Student: A phenylalanine on a loop of the target, a MarR family transcriptional regulator from Vibrio, sits against this nanobody's CDR3.

Target: MFESDKTKVRNLLVATRFGISASEMPTIIGVKQDKALKLINELKQEGEDIHSLGEGNNPEELVLYSIGEIEP

Starting nanobody: EVQLVESGGGLVQAGGSLRLSCAASGFTSDLYTRGWYRQAPGKQRVVVASINSSGKTAYSNSVKGRFTISRDNAKNTVYLQMNSLKPEDTAVYYCAKKDFYYDGGILRASGYWGQGTQVTVSS

The two are predicted to dock like this:
Amino acid sequence: MFESDKTKVRNLLVATRFGISASEMPTIIGVKQDKALKLINELKQEGEDIHSLGEGNNPEELVLYSIGEIEP
Amino acid sequence: EVQLVESGGGLVQAGGSLRLSCAASGFTSDLYTRGWYRQAPGKQRVVVASINSSGKTAYSNSVKGRFTISRDNAKNTVYLQMNSLKPEDTAVYYCAKKDFYYDGGILRASGYWGQGTQVTVSS
């Protein structure tokens, strides 16, 4: 059984308590950065507990995401 | 056991430069990200720069063009060259190591932090 890109992103965000950026996702799960950002927004709209940590409100670059609180 | 040893912090005048180093020992996966983070007084810890296992780098907008992350894989060390320093760069800088690996088909992740090094930029 294969996983959708959305499922891959969700599982990664659950697994990474320290947070993960969209720019890291191509290497780790094979989802391109632009698509990863779109999928993160979709998950947030669907009610997932998306937390973010980064400079300002620019989600496109170096912003860390997780499902659940980001541990330092 | 993974250990991160940071060095290079200190007090510098605005416009000056510093170079931070972060040597890692212990296990390193084929899939990883190393990075630098900083935490200014009264603020949350934020990512400053990252470099992944393929050598791709990323920077926050506030440091882009002034800071450069690099690595020396033979020494298992990452560096942060900080040029044109400003008082707003004053923070505790932490290096981080994120390792990713598959165990029985399940993606697993581990994250490690250094103890931090103070960078103070006087005006």

How are substitutions judged?

Tutor: Structures and outcomes alike come from computation, with no assay behind them. Each variant is built on, and compared with, the best design so far, the incumbent. Numbering is sequential along each chain and follows no antibody scheme.

Student: In CDR3, Phe100 nestles among target Leu12, Phe18, Ile20 and Ile28, Tyr102 grazes target Ile28 and Ile29, and Ser110 grazes target Phe18. Would F100Q+Y102V+S110N be preferred?

Tutor: No, the starting design is predicted to bind better. The variant cannot be placed reliably; polar glutamine plausibly suits that hydrophobic patch poorly, though nothing isolates it.

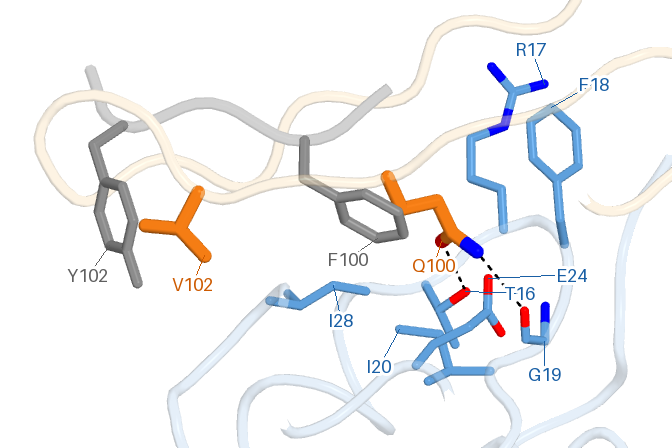
F100Q and Y102V near target Phe18, Ile20 and Ile28, with old side chains gray, new ones orange and target residues blue. Throughout, dashed lines are the polar contacts of just the one model drawn; the text follows the consensus of the predictions, so the two can differ.

Student: Ala58 in CDR2 brushes target Ser23 and Leu62, and Gly111 in CDR3 brushes target Phe18. Is predicted binding diminished in A58V+G111A?

Tutor: No, predicted binding is enhanced, making this the incumbent. Both new side chains pack against those same neighbours, so either may be filling a small gap.

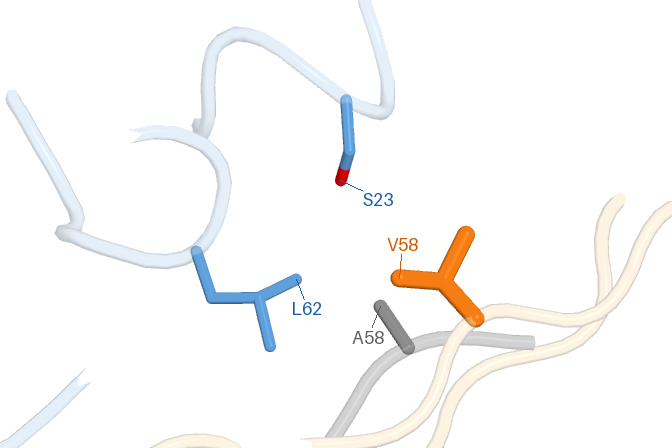
A58V beside target Ser23 and Leu62.

Student: In CDR2, Asn52 hydrogen-bonds to target Thr27, which Ser54 skims. Our Tyr102 now bonds to target Ile28's backbone. Is N52I+S54G+Y102I expected to be a better binder?

Tutor: No, they are predicted to be on par, so the incumbent stays. Both bonds go, but Ile52 lies against target Glu24 and Thr27, perhaps compensating.

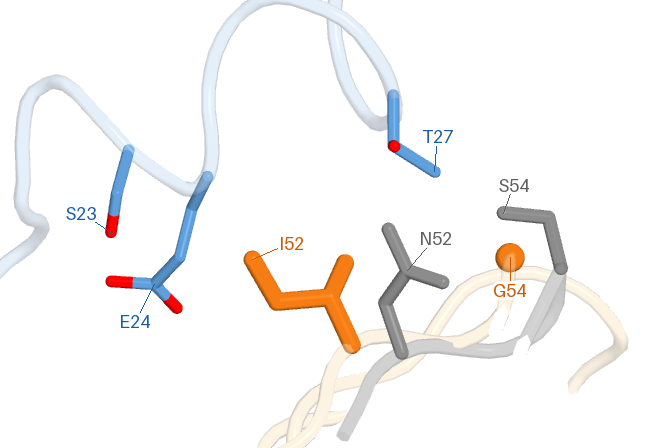
N52I and S54G near target Glu24 and Thr27.

Student: K98T+F100W+Y102S changes those two CDR3 aromatics and Lys98, which rests on target Phe18, bonds to target Gly19's backbone and salt-bridges target Glu24. Would it be expected to bind less well?

Tutor: Yes, far weaker binding is predicted, and no dependable complex emerges. Losing the charge pair or crowding the hydrophobic patch could be responsible.

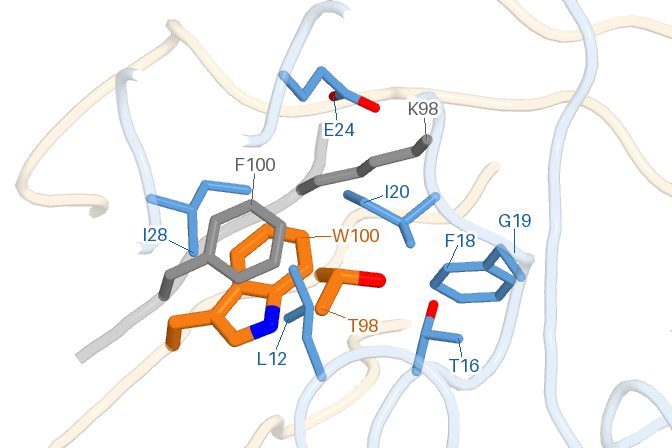
F100W and K98T among target Phe18, Gly19, Ile20 and Glu24.

Student: N52H+F100W replaces the asparagine bonded to target Thr27 and the phenylalanine in the hydrophobic patch. Would it be preferred?

Tutor: No, the incumbent is predicted to bind far better. Placement is uncertain even with our Lys98 intact, suggesting tryptophan is too bulky, though histidine may contribute.

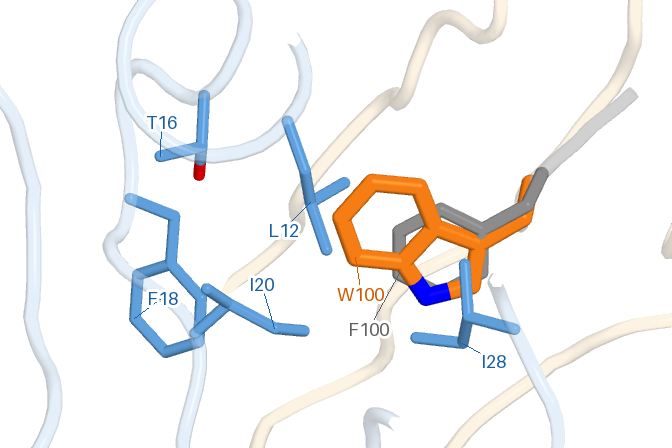
F100W among target Leu12, Phe18, Ile20 and Ile28.

Student: In CDR2, Lys56 grazes target Ser23 and Gln33, while Val58 presses on target Ser23 and Leu62. Is modelled binding diminished in K56T+V58A?

Tutor: No, predicted binding is about the same, and the incumbent stays. Thr56 has no lasting contact, and Ala58 meets target Glu61 and Leu62. Valine looks dispensable, hinting that G111A mattered more earlier.

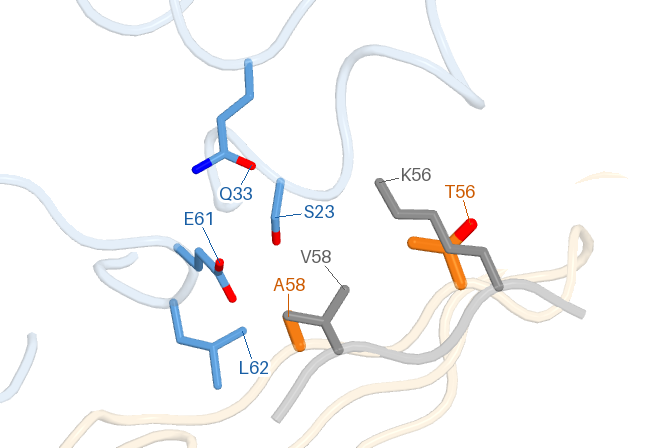
V58A and K56T near target Ser23, Gln33, Glu61 and Leu62.

Student: Our Phe100 and Ala111 both lean on target Phe18. Is F100L+A111Y expected to be a better binder?

Tutor: No, it is predicted to be far poorer, with no trustworthy arrangement. Leucine may underfill the patch, or tyrosine may overflow alanine's space.

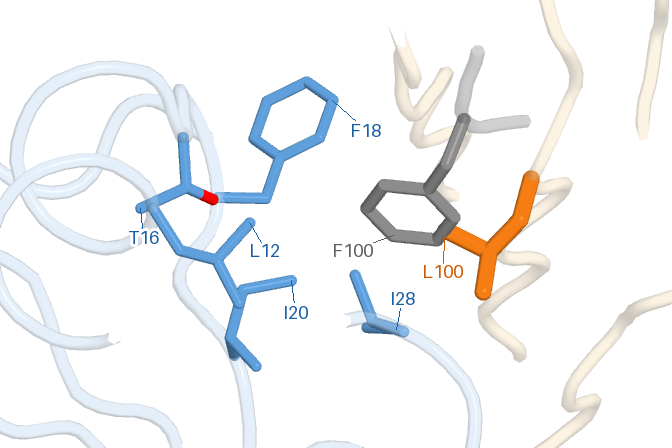
F100L among target Leu12, Phe18, Ile20 and Ile28.

Student: K56T+V58K+K98R alters both CDR2 residues by target Ser23, plus the lysine paired with target Glu24. Would it be expected to bind less well?

Tutor: Yes, much weaker binding is predicted. Arg98 keeps the salt bridge and backbone bond, but Thr56 is disengaged and Lys58 loses target Leu62. A charge beside that leucine may be costly, though arginine is not cleared.

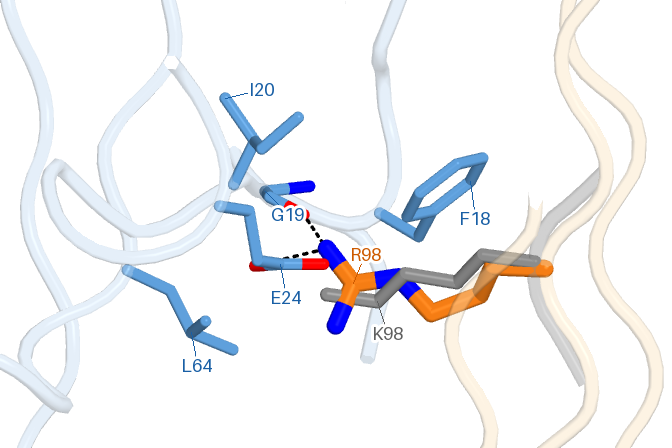
K98R beside target Phe18, Gly19 and Glu24.

Student: Leu31 in CDR1 skims target Thr27 and Ile28; our Asn52 bonds to that threonine and Ser54 brushes it. Would L31I+N52T+S54D be preferred?

Tutor: Yes, it is predicted to bind better and becomes the incumbent. Ile31 settles against target Ile28, while Thr52 and Asp54 both pack against and hydrogen-bond to target Thr27. Combining close fit with polar bonding probably helps.

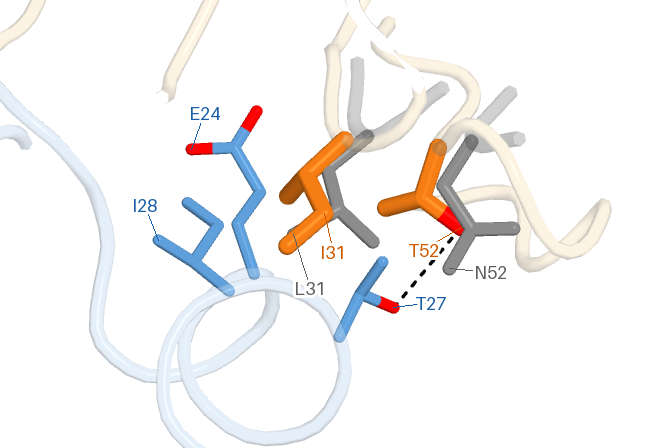
N52T and L31I near target Glu24, Thr27 and Ile28.

Student: In CDR2, Ser50 bonds to target Glu24 and Tyr59 grazes target Leu62; our Ser110 grazes target Phe18. Is computed binding diminished in S50N+Y59R+S110E?

Tutor: No, predicted binding holds level, so nothing carries forward. Asn50 touches target Glu24 without the bond, which our Thr33 now supplies. Arg59 and Glu110 remain peripheral, perhaps why their charges are tolerated.

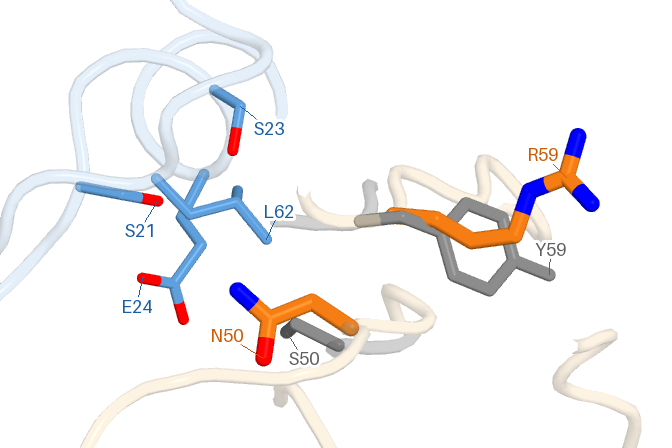
S50N and Y59R near target Glu24 and Leu62.

Student: Our Thr52 bonds to target Thr27, and our Lys98 to target Gly19's backbone. Is T52I+K98F expected to be a better binder?

Tutor: No, it is predicted to be much poorer. Packing persists, but both bonds vanish. Ile52 was tolerated earlier, so suspicion falls on removing the lysine's charged tip near target Glu24.

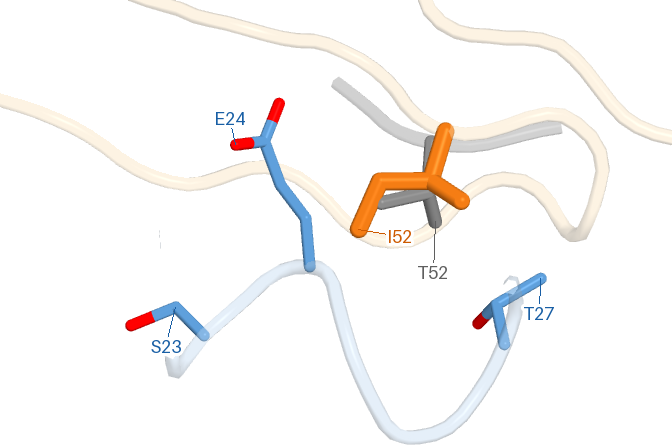
T52I beside target Glu24 and Thr27.

Student: Our Ile31 rests on target Ile28, and Leu107 in CDR3 on target Leu12. Is I31T+L107F predicted to bind less well?

Tutor: Yes, far weaker binding is expected. Thr31 loses steady contact, while Phe107 reaches target Leu12 and Ile29. Lost hydrophobic packing could explain it, as could the larger ring disturbing CDR3.

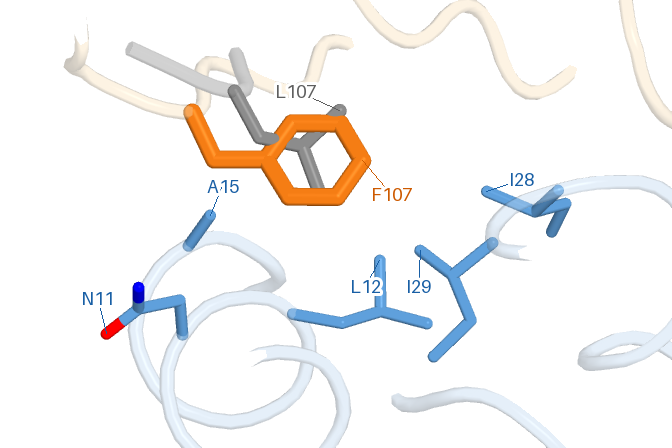
L107F near target Leu12, Ile28 and Ile29.

Student: Our Ala109 and Ala111 sit against target Phe18, with our Ser110 at its edge. Would A109W+S110L+A111V be preferred?

Tutor: No, the incumbent is predicted to bind far better. The variant finds no convincing placement, probably because there is little room around that ring.

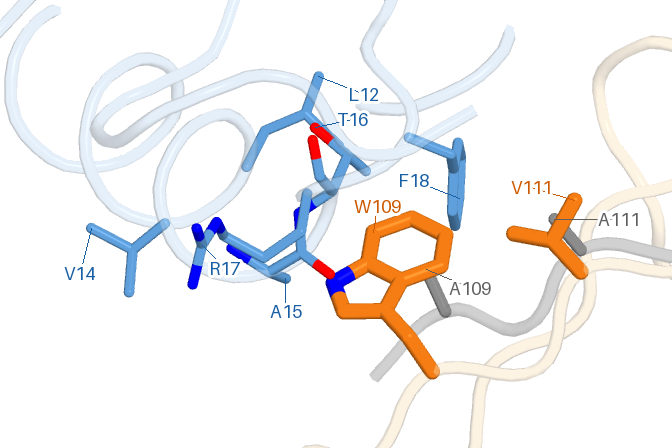
A109W and A111V laid onto the earlier design's pose, near target Ala15, Thr16 and Phe18.

Student: Ser29 in CDR1 and Thr57 in CDR2 lack stable contacts, whereas our Val58 meets target Ser23 and Leu62. Is modelled binding diminished in S29F+T57I+V58A?

Tutor: No, predicted binding is enhanced, and this becomes the incumbent. Phe29 and Ile57 still make no steady contact, and Ala58 only skims its neighbours. Our Lys98 regains its salt bridge to target Glu24, but the substituted residues' own contacts don't explain the gain.

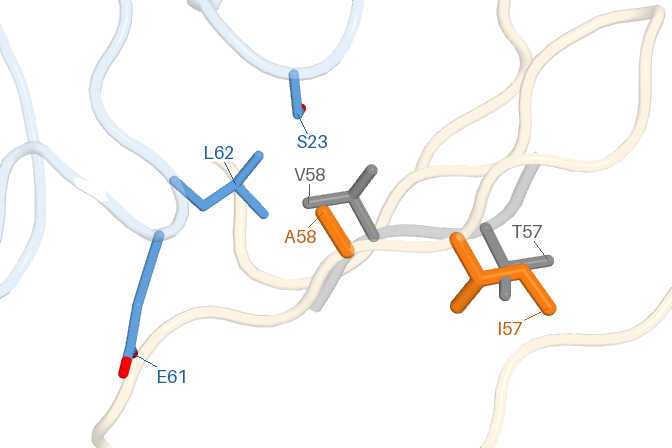
V58A and T57I near target Ser23, Glu61 and Leu62.

Student: Our Lys56 now lies on target Pro26, and our Tyr102 bonds to target Ile28's backbone. Is K56T+Y102F expected to be a better binder?

Tutor: No, it is predicted to be poorer. Thr56 merely brushes target Ser23, Phe102 disengages, and framework Arg38 loses its salt bridge to target Glu55. Both positions tolerated change before, so the cost may depend on the combination or surroundings.

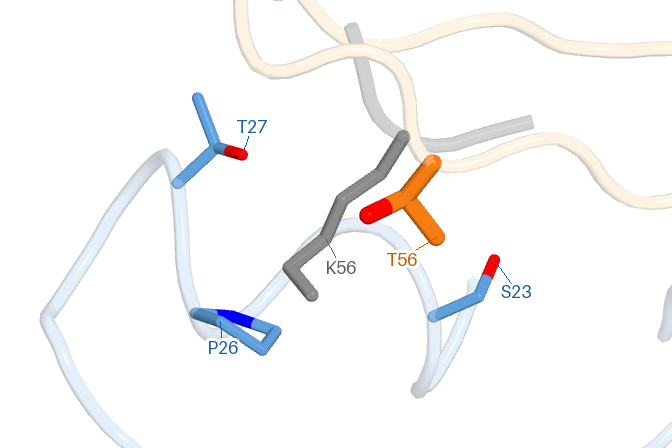
K56T near target Ser23, Pro26 and Thr27.

Student: Y102F+R108Q+S110A changes that same tyrosine, our Arg108, which has no steady partner, and our Ser110, bordering target Phe18. Would it be expected to bind less well?

Tutor: No, comparable binding is predicted, and the incumbent stays. Phe102 grazes target Ile28 and Ile29, while Gln108 and Ala110 remain peripheral. The tyrosine's hydrogen bond appears dispensable here.

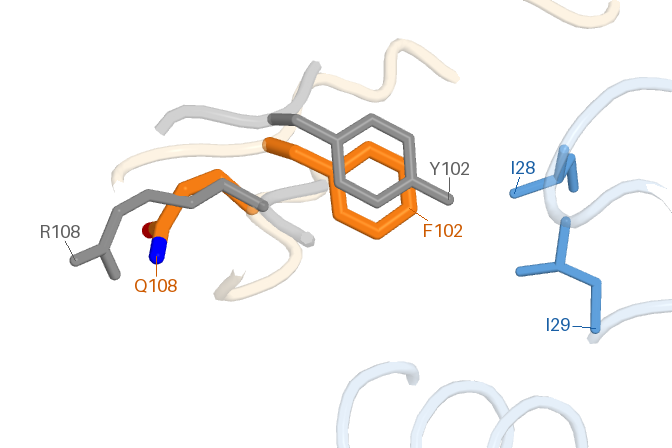
Y102F and R108Q with target Ile28 and Ile29.

Student: Which design is best overall?

Tutor: The one carrying S29F+L31I+N52T+S54D+T57I+G111A, with position 58 back to alanine. It is predicted to bind far better than the start, through a confidently modelled interface.

Final nanobody: EVQLVESGGGLVQAGGSLRLSCAASGFTFDIYTRGWYRQAPGKQRVVVASITSDGKIAYSNSVKGRFTISRDNAKNTVYLQMNSLKPEDTAVYYCAKKDFYYDGGILRASAYWGQGTQVTVSS

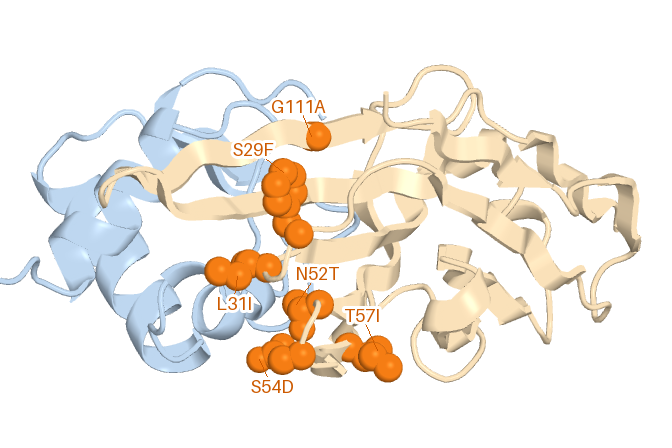
The final complex, target pale blue and binder pale orange, with side chains that differ from the start as orange spheres.

Student: What does this target want from a binder?

Tutor: The predictions favor closely sized nonpolar side chains against the target's hydrophobic patch around Phe18 and Ile28: the binder's Phe100, Ile31 and Leu107, with small alanines at 109 and 111. They favor Lys98 for target Glu24 and Gly19's backbone, and short polar Thr52 and Asp54 for target Thr27. Framework residues also cover target Leu53, Glu55, Leu62 and Leu64, though no variant tests them.

The predictions discourage replacing the binder's Phe100 or Lys98, adding bulk at 107, 109 or 111, making 31 polar, or putting lysine at 58. Each preference is an inference, since every variant combines substitutions.